# A nanobody against a bacterial DUF2789 family protein

The target, a DUF2789 family protein from bacteria: MTIAEFIDNKAPQLAMYGKAFLSDELDFHEVQLYLWDTLEEWQLLIPSSEAQTETETVFWHLLHSFNKWPDWMIRGNQYLCQQLHACCDFLSLGGQMPSGCIGIRP

The starting binder, a nanobody (VHH) of 117 residues: EVQLVESGGGLVQPGGSLTLSCAASGFTFSIANLAWYRQAPGKKRELVAYIFREGLPIYMKSVKGRFTISRDNAKNSVYLQMNSLRAEDTAVYYCAAIDHSEKREYWGQGTLVTVSS

Folding the sequences together gives this model.
Amino acid sequence: MTIAEFIDNKAPQLAMYGKAFLSDELDFHEVQLYLWDTLEEWQLLIPSSEAQTETETVFWHLLHSFNKWPDWMIRGNQYLCQQLHACCDFLSLGGQMPSGCIGIRP
Amino acid sequence: EVQLVESGGGLVQPGGSLTLSCAASGFTFSIANLAWYRQAPGKKRELVAYIFREGLPIYMKSVKGRFTISRDNAKNSVYLQMNSLRAEDTAVYYCAAIDHSEKREYWGQGTLVTVSS
């Protein structure tokens, strides 16, 4: 599985988990379990020097944000919620890359 | 022409079970994500369950543990097994297909589920 294939499979998943959490339809623990499984799968890929796409950059930004911040801080910060919602929409539907997304491949 | 056709709705008693089916045509089913939404009278349409093209399911809090979404790519069909039904599950249930590669969403016409004693 290539990095591009991994991101294409995972980006819609992360977007759905993110939107459901942000709308309080999914517990944060469900997001955390998904992130753990996703990072475990990532560790099985062979390292690559492929350039990051915009989709991959937004994907890692969103994933790192959910790992970095506790749920109450994400839900209590309107700016962060709006940015993360925009990242989810981009991963789901495409369009303009949200500003401030600086995700780095782990 | 894309078509999504829901079936299996009906009247059922509280605590009962019902299986919804959605037959799809007119697009590449295997690359689409599938979902069930529902809309009760006077309420906004809400997501119930989602199943990704890879087969990973997600359930909203209100149905987790009671409902099971599944897909059969050979039959171009998605299913919703609904158990332990409650009055608040009464709604029109809609099948949806989301093709992220083409940035398109497709919707069925809905099937009515009534949970009443």
């Amino acid at each position: 599985m290539t990095i591009a294939e991994f991101i294409d499979n995972k980006a819609p998943q992360l977007a759905m988990y993110g939107k459901a959490f942000l709308s309080d339809e999914l517990d944060f623990h469900e997001v955390q379990l998904y992130l753990w499984d996703t990072l475990e799968e990532w560790q099985l890929l062979i390292p690559s020097s492929e350039a990051q796409t915009e989709t991959e950059t937004v994907f890692w930004h969103l994933l790192h944000s959910f790992n970095k911040w506790p749920d109450w801080m994400i839900r209590g910060n309107q700016y962060l919620c709006q940015q993360l919602h925009a990242c989810c929409d981009f991963l789901s539907l495409g369009g303009q890359m949200p500003s401030g997304c600086i995700g780095i491949r782990p | 022409e894309v078509q999504l056709v829901e079936s299996g709705g009906g009247l059922v008693q509280p605590g009962g079970s019902l299986t919804l089916s959605c037959a799809a045509s007119g697009f590449t089913f295997s690359i689409a994500n599938l979902a069930w939404y529902r809309q009760a009278p006077g309420k906004k349409r809400e997501l119930v369950a989602y199943i990704f093209r890879e087969g990973l399911p997600i359930y909203m809090k209100s149905v987790k543990g009671r409902f099971t979404i599944s897909r059969d790519n050979a039959k171009n069909s998605v299913y919703l097994q609904m158990n332990s039904l409650r009055a608040e599950d009464t709604a029109v249930y809609y099948c949806a297909a989301i093709d992220h590669s083409e940035k398109r969403e497709y919707w069925g016409q809905g099937t009515l589920v009534t949970v009443s004693s």

The site on the target is mostly helical. It runs from polar D8, N9 and Q13 across M16, Y17 and A20 to a loop at residues 24–27, and also takes in P12, E30, Y34, S92 and L93. Numbering is sequential along each chain and follows no antibody scheme.

Every structure here, and every gain or loss in binding, is a computational estimate rather than a measurement. Each design makes substitutions in the best binder so far, the incumbent.

## CDR2 and its neighbouring loops

The first design pairs F52->L in CDR2 with E105->A in CDR3. The starting binder has no reliable pose, so neither old residue has assignable contacts. The pair is expected to weaken binding, and is dropped. The variant cannot be placed reliably either, so contacts offer no explanation.

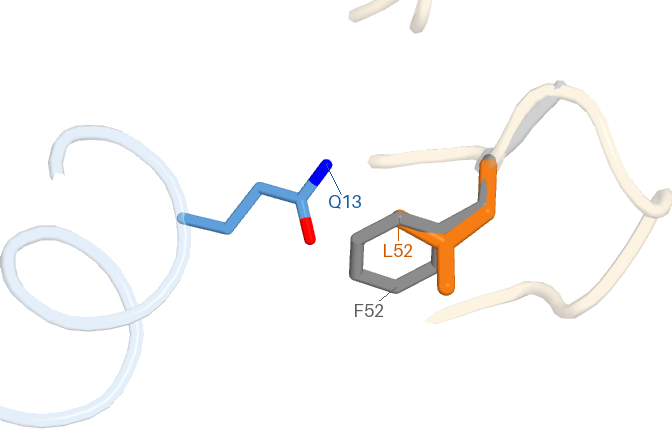
F52->L near target Q13, with the old binder laid onto the new pose, the old side chain gray, the new one orange and target residues blue. In every panel, a dashed line is a polar contact in that particular model; a bond that most other predictions lack is treated as absent in the text.

Next comes I58->L in CDR2, again with the old contacts unknown. With this substitution, the complex is predicted to form far more readily, and the design becomes the incumbent. A credible pose appears, with binder L58 against target M16, Y17 and L26. Leucine matches isoleucine in size but branches farther from the backbone, so shape probably explains its fit to this hydrophobic patch.

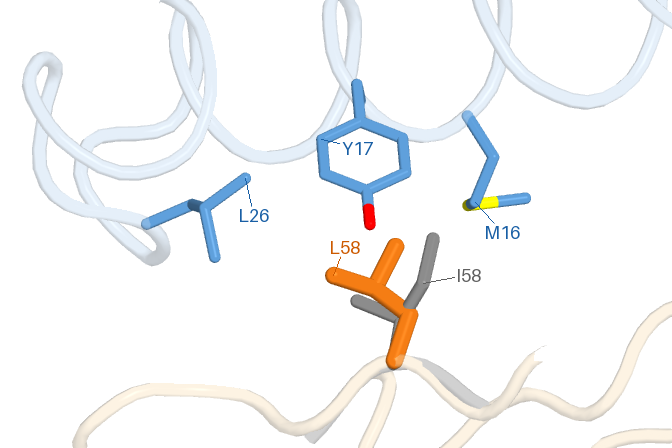
I58->L with target M16, Y17 and L26.

N33->Y in CDR1 comes with E105->V. The asparagine grazes target P12, and the glutamate has no lasting partner on the target. The computed call is far worse, and the incumbent stays. The pose becomes uncertain. Tyrosine may be too bulky here, though its effect cannot be separated from the valine's.

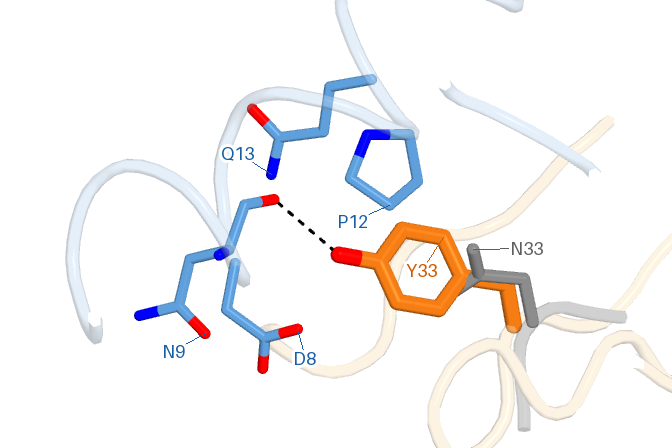
N33->Y with target D8, N9, P12 and Q13.

## The polar patch at target D8, N9 and Q13

E54->Q and P57->W both lie in CDR2. The glutamate rests on target N9 and hydrogen-bonds to target Q13, while the proline brushes target Y17. Against the incumbent, the pair likely loses heavily on predicted binding. Binder Q54 bonds to target Q13 and the N9 backbone, and binder W57 bonds through its backbone to target Y17, but binder R53 loses its salt bridge to target D8. The new hydrogen bonds may not repay that loss.

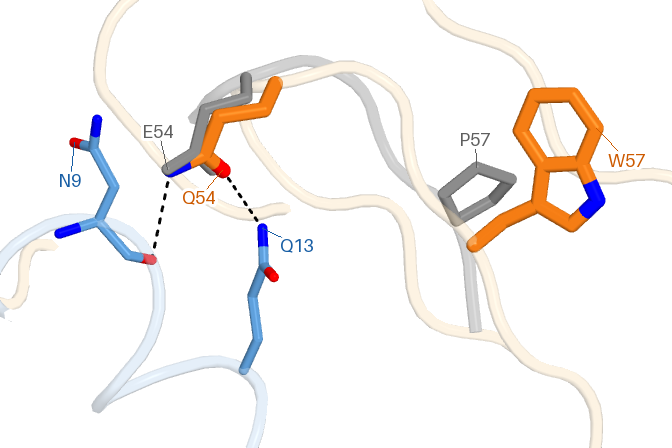
E54->Q and P57->W with target N9 and Q13.

E54->M replaces the same glutamate, while K103->Y replaces a CDR3 lysine lying against target L93. Basically, the pair pushes modelled binding sharply downward. No dependable pose remains. Methionine cannot reproduce the glutamate's hydrogen bond, which may matter, but so may the tyrosine's bulk.

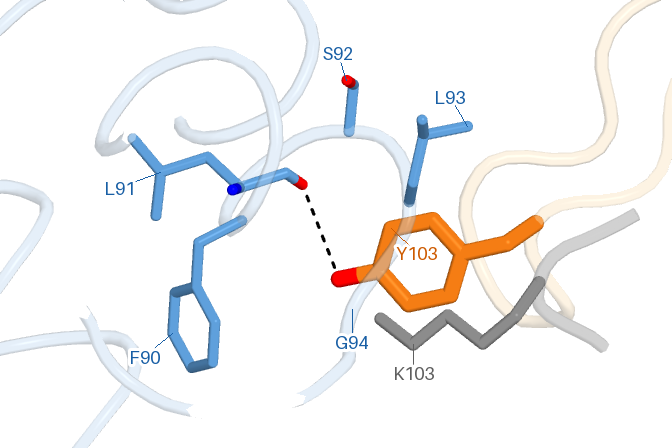
K103->Y with target F90, L91, S92, L93 and G94.

R53->F in CDR2 is combined with E105->N. The arginine forms a salt bridge with target D8 and a hydrogen bond with target N9; the glutamate makes no steady contact. Together they are expected to weaken binding greatly. The binder's placement becomes unclear, plausibly because phenylalanine can make neither polar interaction, although two things have changed.

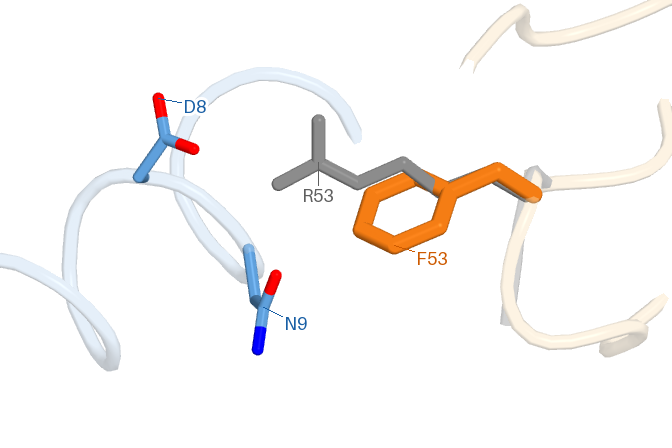
R53->F with target D8 and N9, the variant laid onto the earlier design's pose.

R53->E changes that partner of target D8 and N9 on its own. With this substitution, the complex is predicted to form far less readily, so arginine stays. Again there is no trustworthy pose, and this time position 53 alone is responsible. A carboxylate there would probably repel target D8.

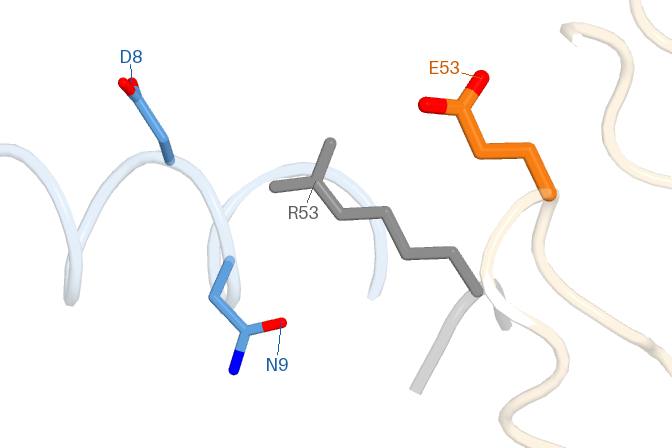
R53->E with target D8 and N9.

E54->D and K103->I revisit the glutamate at target N9 and Q13 and the lysine at target L93. The computed call is better, and both are carried forward. Binder D54 hydrogen-bonds to target N9 and Q13, and binder I103 sits against target L93, although binder R53 gives up its bond to target N9. The shorter acid may meet the two amides more neatly, and isoleucine is a natural partner for leucine. Either could supply the gain.

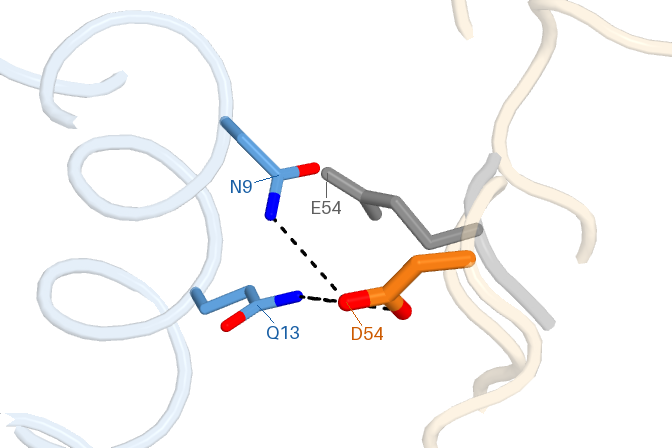
E54->D with target N9 and Q13.

F52->M and R53->D alter adjacent CDR2 residues: the ring lies on target Q13 and M16, and the arginine pairs with target D8. Against the incumbent, this design likely loses on predicted binding by a wide margin. Its pose is unresolved. An acid at binder position 53 again suggests repulsion, and losing the ring may add to the cost.

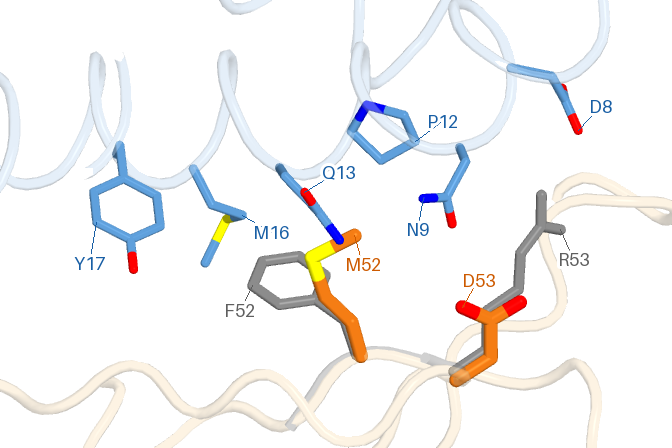
F52->M and R53->D with target D8, N9, P12, Q13, M16 and Y17, the variant laid onto the earlier design's pose.

## Around target Y17 and L26

N33->D in CDR1 and Y59->L in CDR2 replace residues that only graze target P12 and L26, respectively. Basically, the pair pushes modelled binding upward, giving a new incumbent. Binder D33 has no steady contact, and binder L59 still only grazes target L26.

The differences lie elsewhere. Binder F52 gains packing with target Y17, and binder K61 with target D24, while binder L56, L58 and H100 lose theirs with target Q13, M16 and S92, respectively. The nanobody may settle a little differently, but the substituted residues' own contacts do not explain the gain.

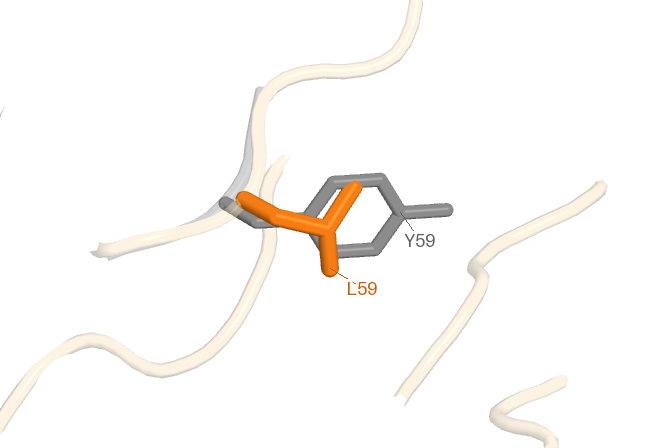
Y59->L, with no target residue close enough to be drawn.

L56->V shortens a CDR2 leucine lying against target Y17 and Y34, and I103->S replaces the partner of target L93. These substitutions are expected to weaken binding greatly, and neither is kept. Binder V56 scarcely reaches target Y17, binder S103 scarcely reaches target L93, and binder D54 loses its bond to target N9. The smaller side chains probably leave hydrophobic surface uncovered in both places.

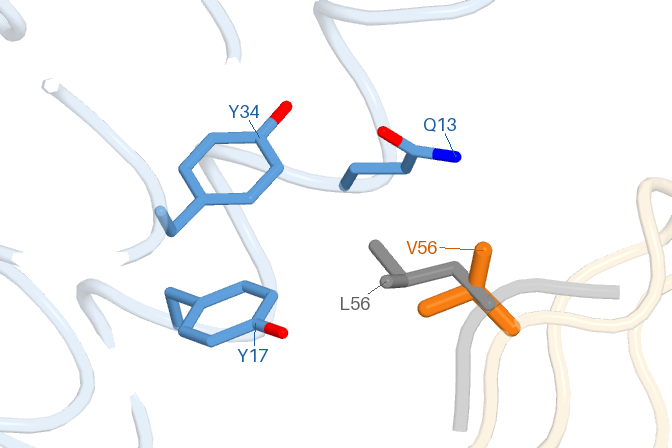
L56->V with target Q13, Y17 and Y34.

L58->F enlarges the leucine that now contacts target Y17 and L26. With this substitution, the complex is predicted to form less readily. The ring keeps both partners and adds target M16 and A20, while binder F52 picks up target P12 and binder L56 regains target Q13. However, binder F52 leaves target Y17, framework M60 of the binder leaves target A20, and binder D54 loses its bond to target N9. The larger ring seems to win its contacts at its neighbours' expense.

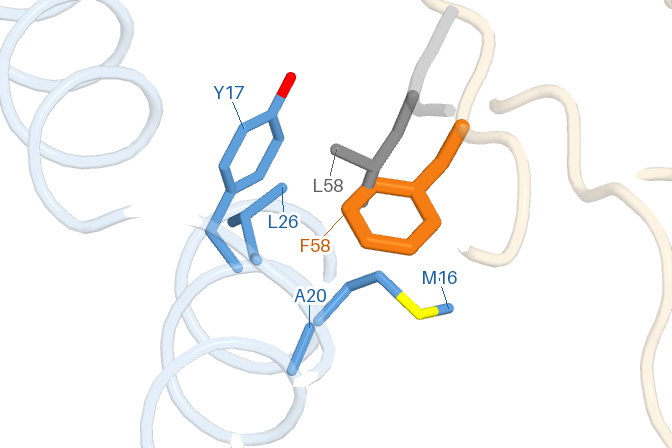
L58->F with target M16, Y17, A20 and L26.

## CDR2 along the target's helical face

R53->H and D54->S come together. In this incumbent the arginine only skims target D8 and N9, while the aspartate hydrogen-bonds to target N9 and Q13. The computed call is far worse. Binder H53 just reaches target N9, and binder S54 just reaches target Q13. Losing the aspartate's bonds is a plausible cause, as is losing the arginine's charge.

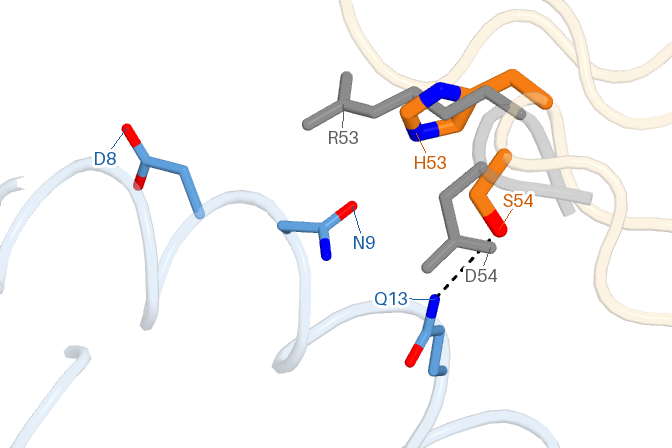
D54->S and R53->H with target D8, N9 and Q13.

D54->N turns that aspartate into an amide, and I103->V trims the side chain on target L93. Against the incumbent, the pair likely loses a great deal of predicted binding. Binder N54 holds target Q13 but not N9, which bonds to binder R53 instead, and binder V103 makes only glancing contact with target L93. The missing charge, the looser packing or both could be responsible.

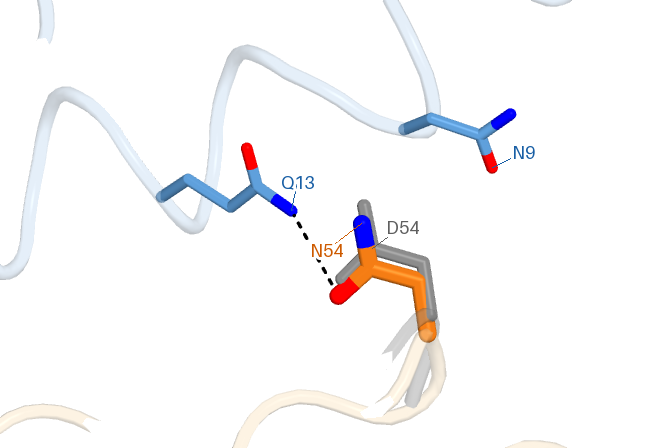
D54->N with target N9 and Q13.

D54->H and P57->V replace the partner of target N9 and Q13 and the proline that brushes target Y17. Basically, they push modelled binding steeply downward. No reliable pose emerges. Histidine may fit poorly where aspartate sits, or the loop may need proline's stiffness.

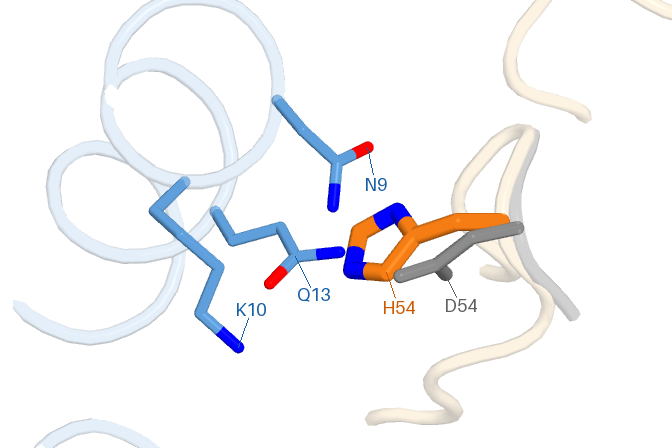
D54->H with target N9, K10 and Q13, the variant laid onto the earlier design's pose.

L56->V and L58->F change two leucines that share target Y17, the first also touching target Y34 and the second target L26. The pair is expected to weaken binding, and the incumbent stays. Binder V56 contacts target Q13 and Y34, and binder F58 again covers target M16, Y17, A20 and L26. Binder F52 gains target P12, and binder R53 and the P57 backbone bond to target N9 and Y17, respectively. Yet binder F52, D54 and M60 suffer the same losses as with L58->F alone, which suggests that the ring is again displacing them.

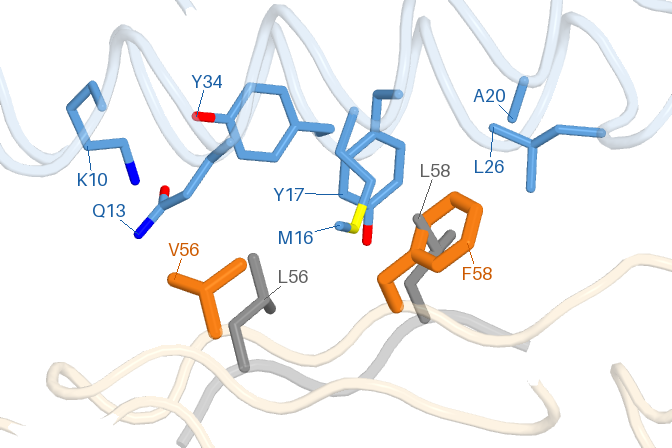
L58->F and L56->V with target K10, Q13, M16, Y17, A20, L26 and Y34.

## The whole interface

The best design carries N33->D, E54->D, I58->L, Y59->L and K103->I. It has a confidently modelled interface and is predicted to bind far better than the starting binder.

Its sequence: EVQLVESGGGLVQPGGSLTLSCAASGFTFSIADLAWYRQAPGKKRELVAYIFRDGLPLLMKSVKGRFTISRDNAKNSVYLQMNSLRAEDTAVYYCAAIDHSEIREYWGQGTLVTVSS

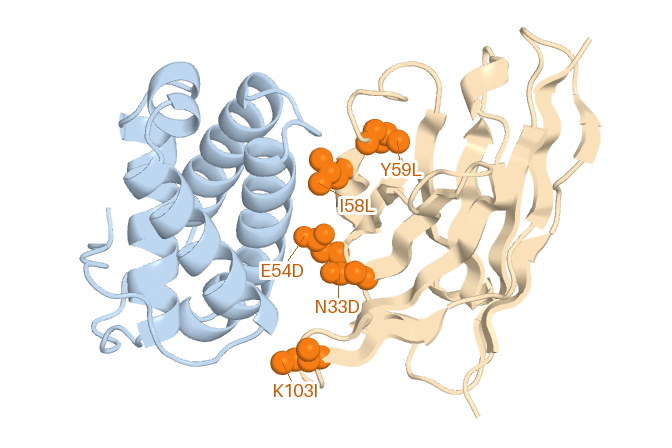
The whole final complex, with the target pale blue, the binder pale orange and side chains that differ from the start as orange spheres.

The predictions favor a closely fitted hydrophobic CDR2, with binder Y50, F52, L56 and L58 covering target M16, Y17, L26 and Y34. The evidence is clearest at binder position 58, where leucine outranks both isoleucine and phenylalanine. They also favor arginine at 53 near target D8 and, judging from paired substitutions, aspartate at 54 for target N9 and Q13 and isoleucine at 103 for target L93.

Other contacts are modelled but untested. Binder H100 rests on target P12 and binder M60 on target A20 and E25. The binder's framework lysines form salt bridges, K61 with target D24 and D27, and K64 with target E30.

The predictions disfavor an acid at binder position 53 and, less cleanly, uncharged replacements at 54 and smaller side chains at 56 and 103. They also warn against extra bulk that adds contacts at one position while disturbing those around it.